# Designing a minibinder against the co-chaperonin GroES

The target was the bacterial co-chaperonin GroES.

Target sequence: MRIRPMYDRVVVRRLPVETKTSGGIVIPDKSAGKSTRGEVLAVGPGKLLDDGTTATLAVKTGDQVLFGEYAGTEISLDGDKVLIIKEQDILAVVEEDVEQEKAA

Starting binder sequence: MSEEERRKEILRRNYEEMLAGLEEFMRKLLAEPMSFKEVDRRFDRVVDEFLREYADSAEMVNRIFEVAGERYREMRERLAREEAEKHQ

Predicted structure:
Amino acid sequence: MRIRPMYDRVVVRRLPVETKTSGGIVIPDKSAGKSTRGEVLAVGPGKLLDDGTTATLAVKTGDQVLFGEYAGTEISLDGDKVLIIKEQDILAVVEEDVEQEKAA
Amino acid sequence: MSEEERRKEILRRNYEEMLAGLEEFMRKLLAEPMSFKEVDRRFDRVVDEFLREYADSAEMVNRIFEVAGERYREMRERLAREEAEKHQ
């Protein structure tokens, strides 16, 4: 059974803490603390506005997002951990910058 | 009755009591006159507390969302309707 988040809630899976090296090897670093980057697994139907209408969320399933270290509520589901977080606590969506003129 | 069947029944009763408590708690929290922002804040707080304390499966998460969300939706729709009708 999958989680269906309500309203402006988003289900996120934390990604491993990454440090960039010349080889691209991911090295978990305890000094970096908990990962503040995750992948969106599901999104709610939208935020209720004061006029009773619903605004769809700015994030979508598959997006990578940044959030605060203590944002959201972490729960364990079938041995996997997921984070339930409000859209307002998402700091940014990570997008690949692909400039066609510089694409090699 | 086996110990396994007794354990299952105790867990079922606990879940039912938790969900009934959530519904009553939401109803009491949303009974007072308040702004849209305050309704949202109270809904968020209650949901986070119940998720942290009781959510151990996707089914339970969805049940918490369903119960709390229904009370929240009803209150928000009422507030929005009352605002629209003030200009009669």

All structures and binding outcomes here were computer predictions, not measurements.

## 1. Asp44→Glu/Phe65→Leu

If Asp44→Glu/Phe65→Leu went ahead, the starting design was predicted to remain by far the better binder. Phe65, on the binder's helix 3, had rested against target Arg4, Pro5, Met6 and Ile84, whereas the smaller leucine only grazed that N-terminal stretch. On helix 2, Glu44 kept a salt bridge to target Lys86 but lost aspartate's salt bridge and backbone hydrogen bond to target Arg9. Either mutation could have done the damage, and neither was kept.

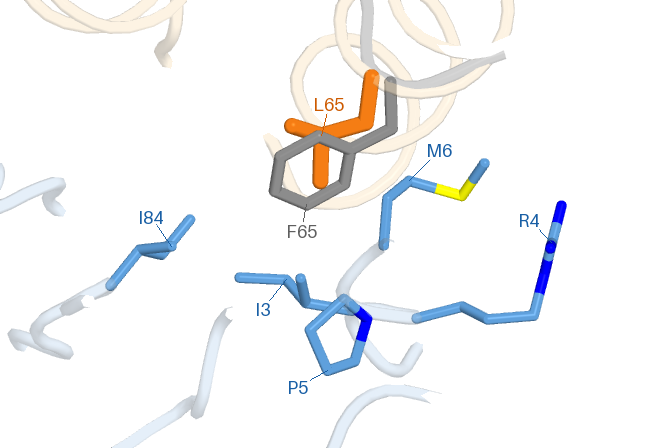
Phe65→Leu, with the old side chain gray, the new one orange, and target Ile3, Arg4, Pro5, Met6 and Ile84 blue. The close-ups each come from a single predicted structure, whose polar contacts are dashed; the discussion ignores those that don't recur across predictions.

## 2. Phe36→Pro/Asn62→Ile

As far as predicted binding went, Phe36→Pro/Asn62→Ile was severely detrimental. Phe36 had touched target Asp50, and Asn62 had hydrogen-bonded to the backbone of target Arg2 and Arg4. The variant could not be placed reliably on GroES. Isoleucine's side chain cannot form hydrogen bonds and proline can disturb a helix, so both were plausible causes.

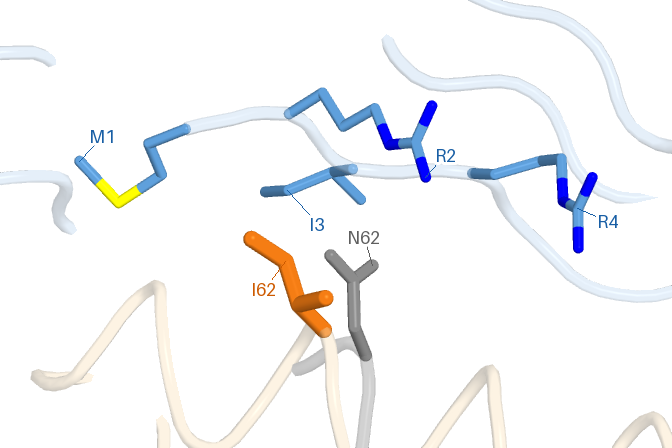
Asn62→Ile beside target Met1, Arg2, Ile3 and Arg4.

## 3. Arg76→His

Against GroES, the Arg76→His variant was computed to perform on par with the current lead, still the starting design. Arginine had formed a salt bridge with target Asp50 and hydrogen bonds to the backbone of target Leu48 and Leu49. Histidine retained only the packing against Leu48. Those polar links therefore seemed to add little, perhaps because water competed for them. Arginine stayed.

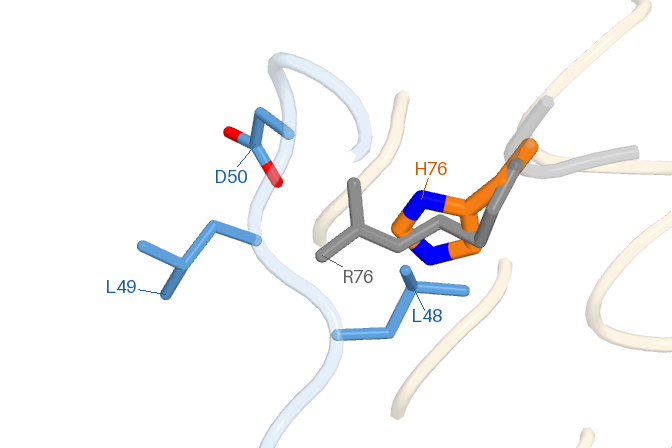
Arg76→His near target Leu48, Leu49 and Asp50.

## 4. Val47→Lys

Val47→Lys rendered the binder far less potent in the predictions. Valine had lain against target Arg9, and with lysine no dependable complex emerged. A long, positively charged side chain probably crowded and repelled that arginine.

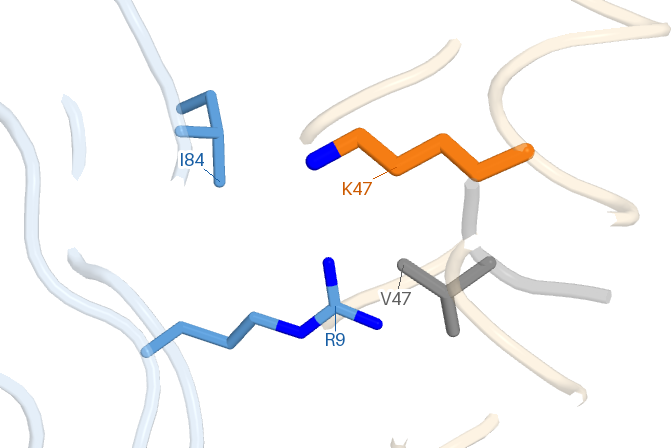
Val47→Lys, overlaid on the earlier design's pose, with target Arg9 and Ile84.

## 5. Phe36→Pro/Gly69→Lys

Were Phe36→Pro/Gly69→Lys adopted, the current lead was expected to be much the stronger binder. The backbone of Gly69 had hydrogen-bonded to target Tyr7, a close approach that may have left no room for lysine. Proline also removed the ring that had met target Asp50. The variant's placement was uncertain, and the two effects could not be separated.

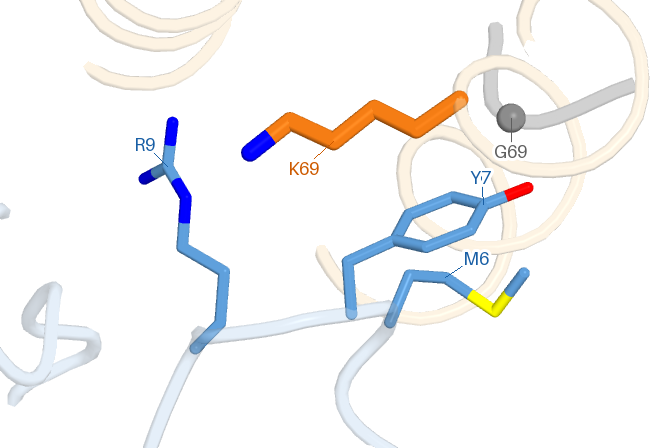
Gly69→Lys, superimposed on the earlier design's pose, with target Met6, Tyr7 and Arg9.

## 6. Glu59→Asp

For modelled binding, Glu59→Asp was essentially neutral. Glutamate had touched target Met1, while the shorter aspartate made no lasting contact. That interaction at the tip of the target chain appeared dispensable, and the current lead stood.

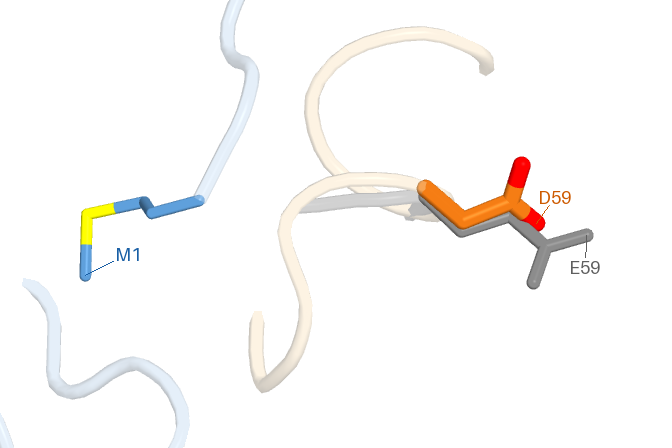
Glu59→Asp next to target Met1.

## 7. Ala58→Val/Glu83→Leu

Against the target, the Ala58→Val/Glu83→Leu variant was predicted to perform better than the current lead, and replaced it. Ala58 had reached only target Met1, but the branched valine also met Arg2 and Ile3. Nearby, binder Val61 gained contact with target Leu77, and binder Phe65 with target Ile3, although binder Phe43 and Glu59 lost their contacts. Position 83 had no stable partner on GroES before or after. Fuller packing around valine was the likelier explanation, but neither mutation was tested alone.

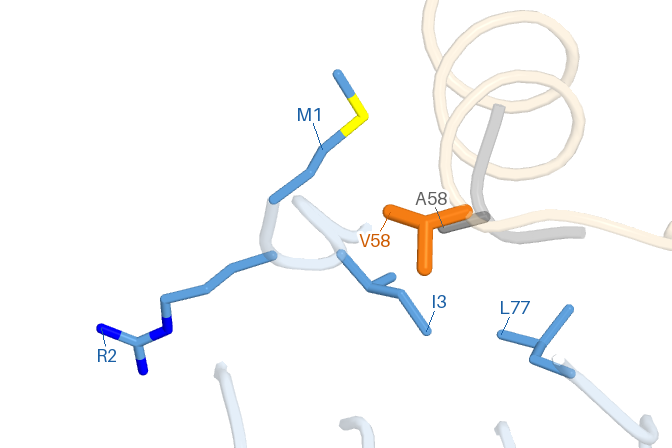
Ala58→Val among target Met1, Arg2, Ile3 and Leu77.

## 8. Asn62→Trp

Asn62→Trp left the binder with much lower predicted potency. Asparagine's hydrogen bonds to the backbone of target Arg2 and Arg4 vanished, and tryptophan merely brushed Arg2. Binder Gly69 also lost its bond to target Tyr7, and binder Val47 its contact with target Arg9, suggesting that the bulky ring had shifted the wider interface.

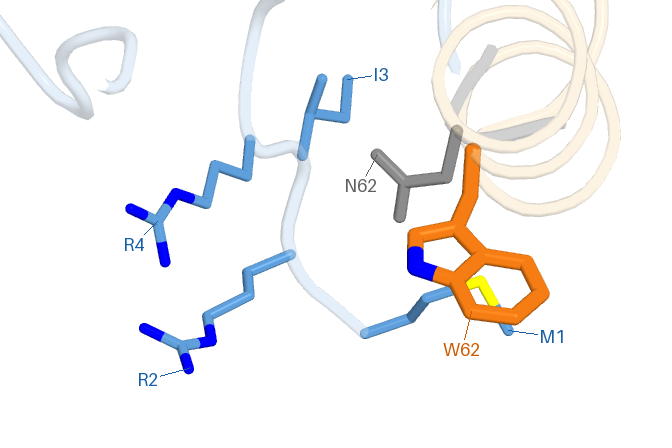
Asn62→Trp alongside target Met1 through Arg4.

## 9. Asp44→Glu/Glu59→Leu

If Asp44→Glu/Glu59→Leu was made, the current lead was predicted to stay the better binder. As in round 1, Glu44 held on to target Lys86 but let go of Arg9, and here it also sat near the like charge of target Asp8. Position 59 made no lasting contact in either form. The likelier cause was thus glutamate's extra methylene, which may have misplaced an otherwise suitable charge.

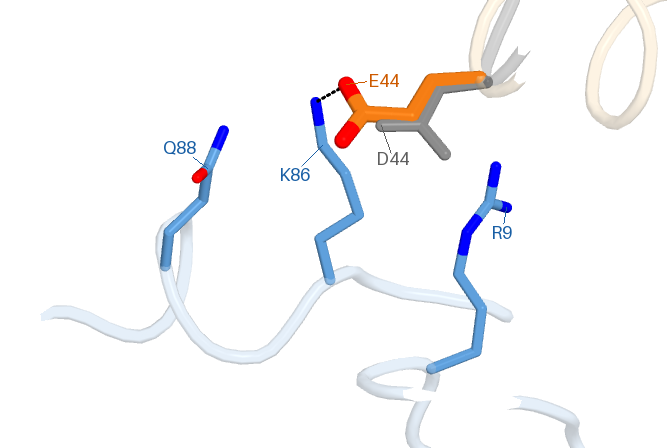
Asp44→Glu with target Arg9, Lys86 and Gln88.

## 10. Glu59→Leu/Gly69→Lys

In terms of computed binding, Glu59→Leu/Gly69→Lys was highly detrimental. No trustworthy bound arrangement was found. In the current lead, Glu59 had no steady partner, whereas Gly69 bonded through its backbone to target Tyr7. Both variants carrying Lys69 had fared alike, which pointed to crowding there without proving it.

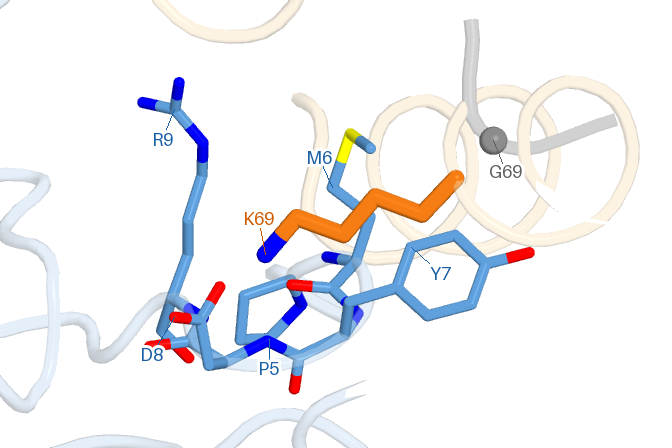
Gly69→Lys, laid over the earlier design's pose, with target Pro5 through Arg9.

## 11. Arg52→Gln/Arg73→His

The Arg52→Gln/Arg73→His variant performed about as well as the current lead in the predictions, and was not kept. Gln52 leaned on target Thr73 as arginine had, and binder position 73 only skimmed target Tyr7 with either side chain. Neither arginine had formed a salt bridge with GroES, which may explain why their charges were expendable.

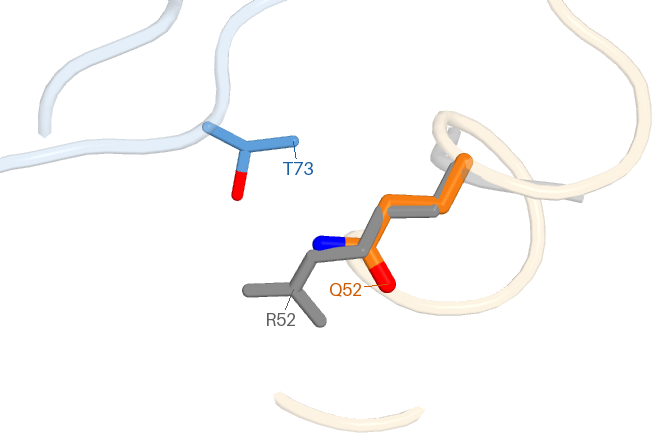
Arg52→Gln beside target Thr73.

## 12. Asn62→Gln

Asn62→Gln made the binder less potent, as modelled. Glutamine preserved the hydrogen bond to the backbone of target Arg4 but lost the one to Arg2, along with the packing on target Ile3. Both side chains end in an amide, so reach appeared to matter: the shorter asparagine could bridge both backbone sites.

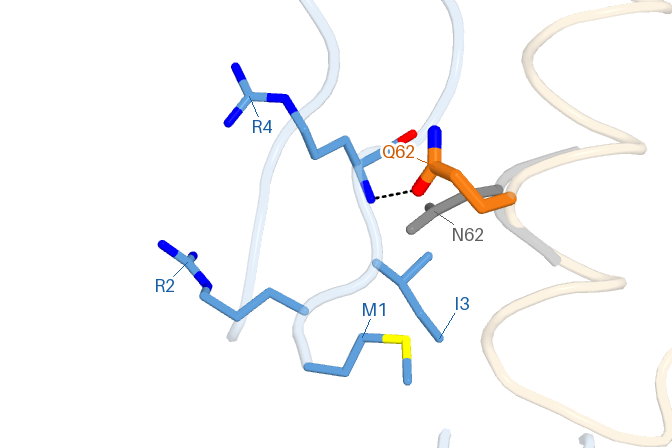
Asn62→Gln with target Met1, Arg2, Ile3 and Arg4.

## 13. Arg71→Lys

With Arg71→Lys in place, the variant was expected roughly to match the current lead as a binder. Neither side chain engaged GroES steadily, and the swap conserved a positive charge on helix 3. Arginine was retained.

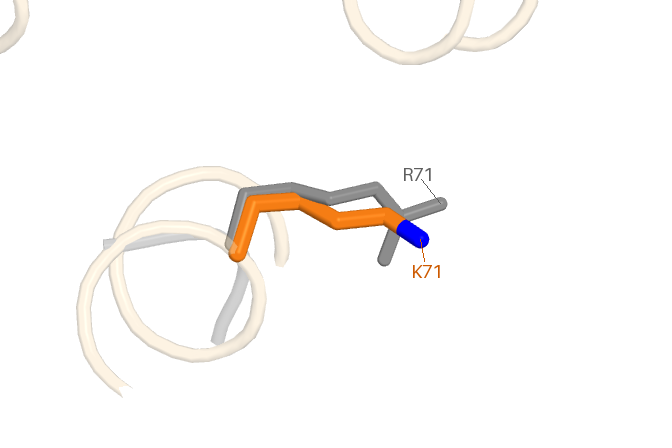
Arg71→Lys, with no target residue close enough to draw.

## 14. Glu23→Asp/Arg63→Leu

Where predicted binding was concerned, Glu23→Asp/Arg63→Leu was beneficial, and both mutations joined the current lead. Neither position 23, on helix 1, nor position 63, on helix 3, had a persistent target contact before or after. The contacts did not explain the gain or show which mutation produced it.

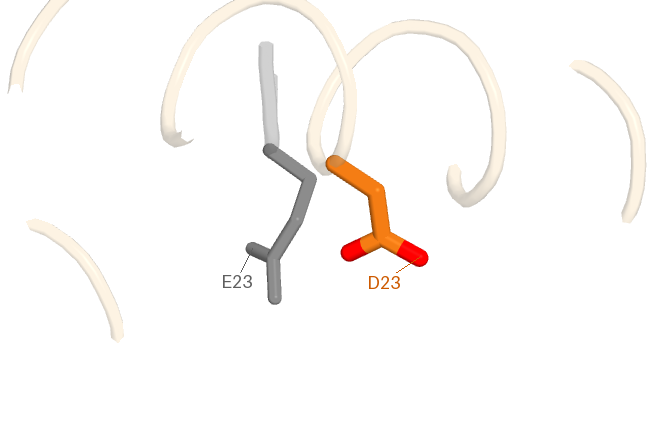
Glu23→Asp, with no target residue within drawing range.

## 15. Leu30→Arg

Against GroES, the Leu30→Arg variant was computed to outperform the current lead, and took its place. A charged side chain replaced a hydrophobic one on helix 1, but neither made lasting contact with the target. Again, the contacts offered no explanation.

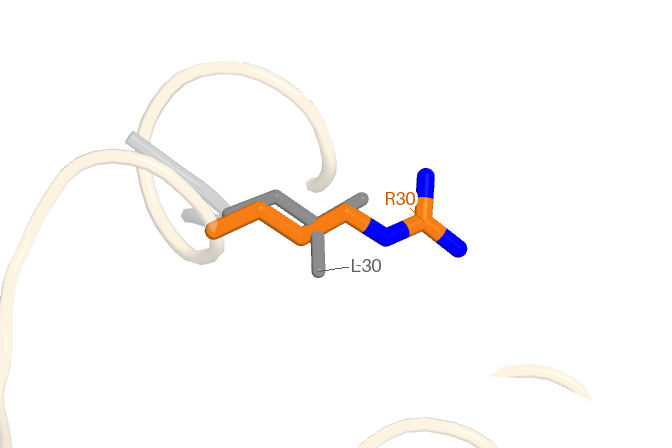
Leu30→Arg, with no target residue near enough to show.

## 16. Leu51→Tyr

Leu51→Tyr was predicted to render the binder far less potent. Tyrosine kept leucine's contact with target Ile84 and added a hydrogen bond to the backbone of target Met6. Its neighbours on helix 2 changed, however: Val47 left target Arg9, Asp44 stopped packing against target Lys86, and Asp48 traded its hydrogen bond to target Thr73 for a salt bridge with Lys86. The larger ring probably displaced the helix, costing more than the new contacts returned.

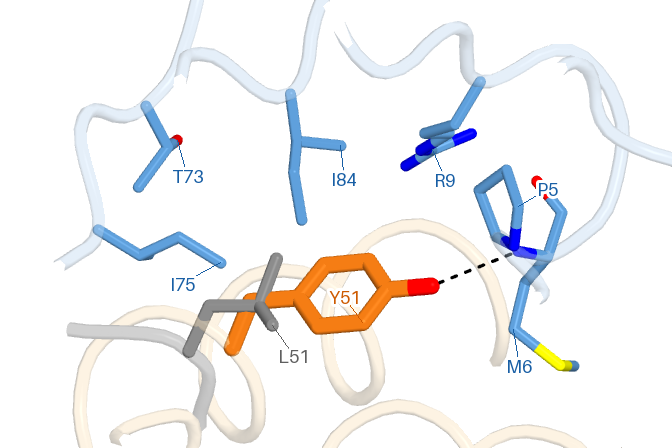
Leu51→Tyr amid target Pro5, Met6, Arg9, Thr73, Ile75 and Ile84.

## The resulting design

The best design came from round 15 and carried Glu23→Asp/Leu30→Arg/Ala58→Val/Arg63→Leu/Glu83→Leu. It was predicted to bind far better than the starting design, through a confidently modelled interface.

Final sequence: MSEEERRKEILRRNYEEMLAGLDEFMRKLRAEPMSFKEVDRRFDRVVDEFLREYADSVEMVNLIFEVAGERYREMRERLARELAEKHQ

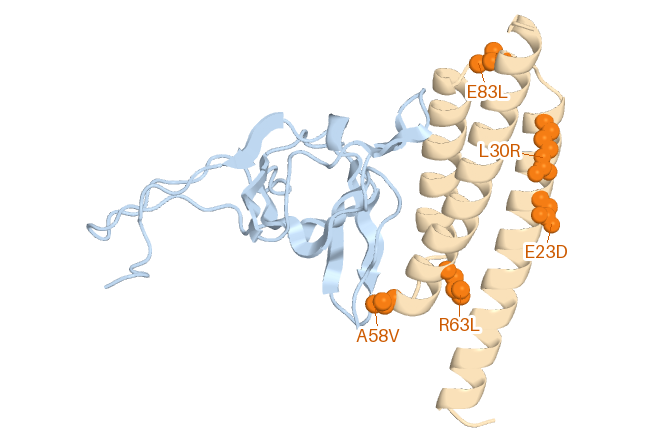
The whole final complex, with GroES pale blue, the binder pale orange, and side chains that differ from the start as orange spheres.

## What the predictions favored against GroES

On binder helix 3, the predictions favored a close fit to the target's N-terminal stretch. That meant a small branched hydrophobe at 58, asparagine at 62 to bond with the target backbone, an aromatic ring at 65, and glycine at 69 beside target Tyr7. The evidence was firmest for Asn62, since the others were changed only in pairs. Binder Tyr72 and Arg76 extended the interface to target Leu48, although Tyr72 went untested and histidine served about equally at 76.

On helix 2, they favored compact aliphatic side chains at 47 and 51, facing target Arg9 and Ile84, and probably the short acid Asp44 near target Arg9 and Lys86. Binder Asp48 also paired with Arg9 but was never varied.

The predictions argued against lysine at 47, tyrosine at 51 and longer side chains at 62. Less certainly, they also disfavored proline at 36, glutamate at 44, isoleucine at 62, leucine at 65 and lysine at 69. The predicted gains came with the core left intact, from mutations at the edge of the interface or outside it.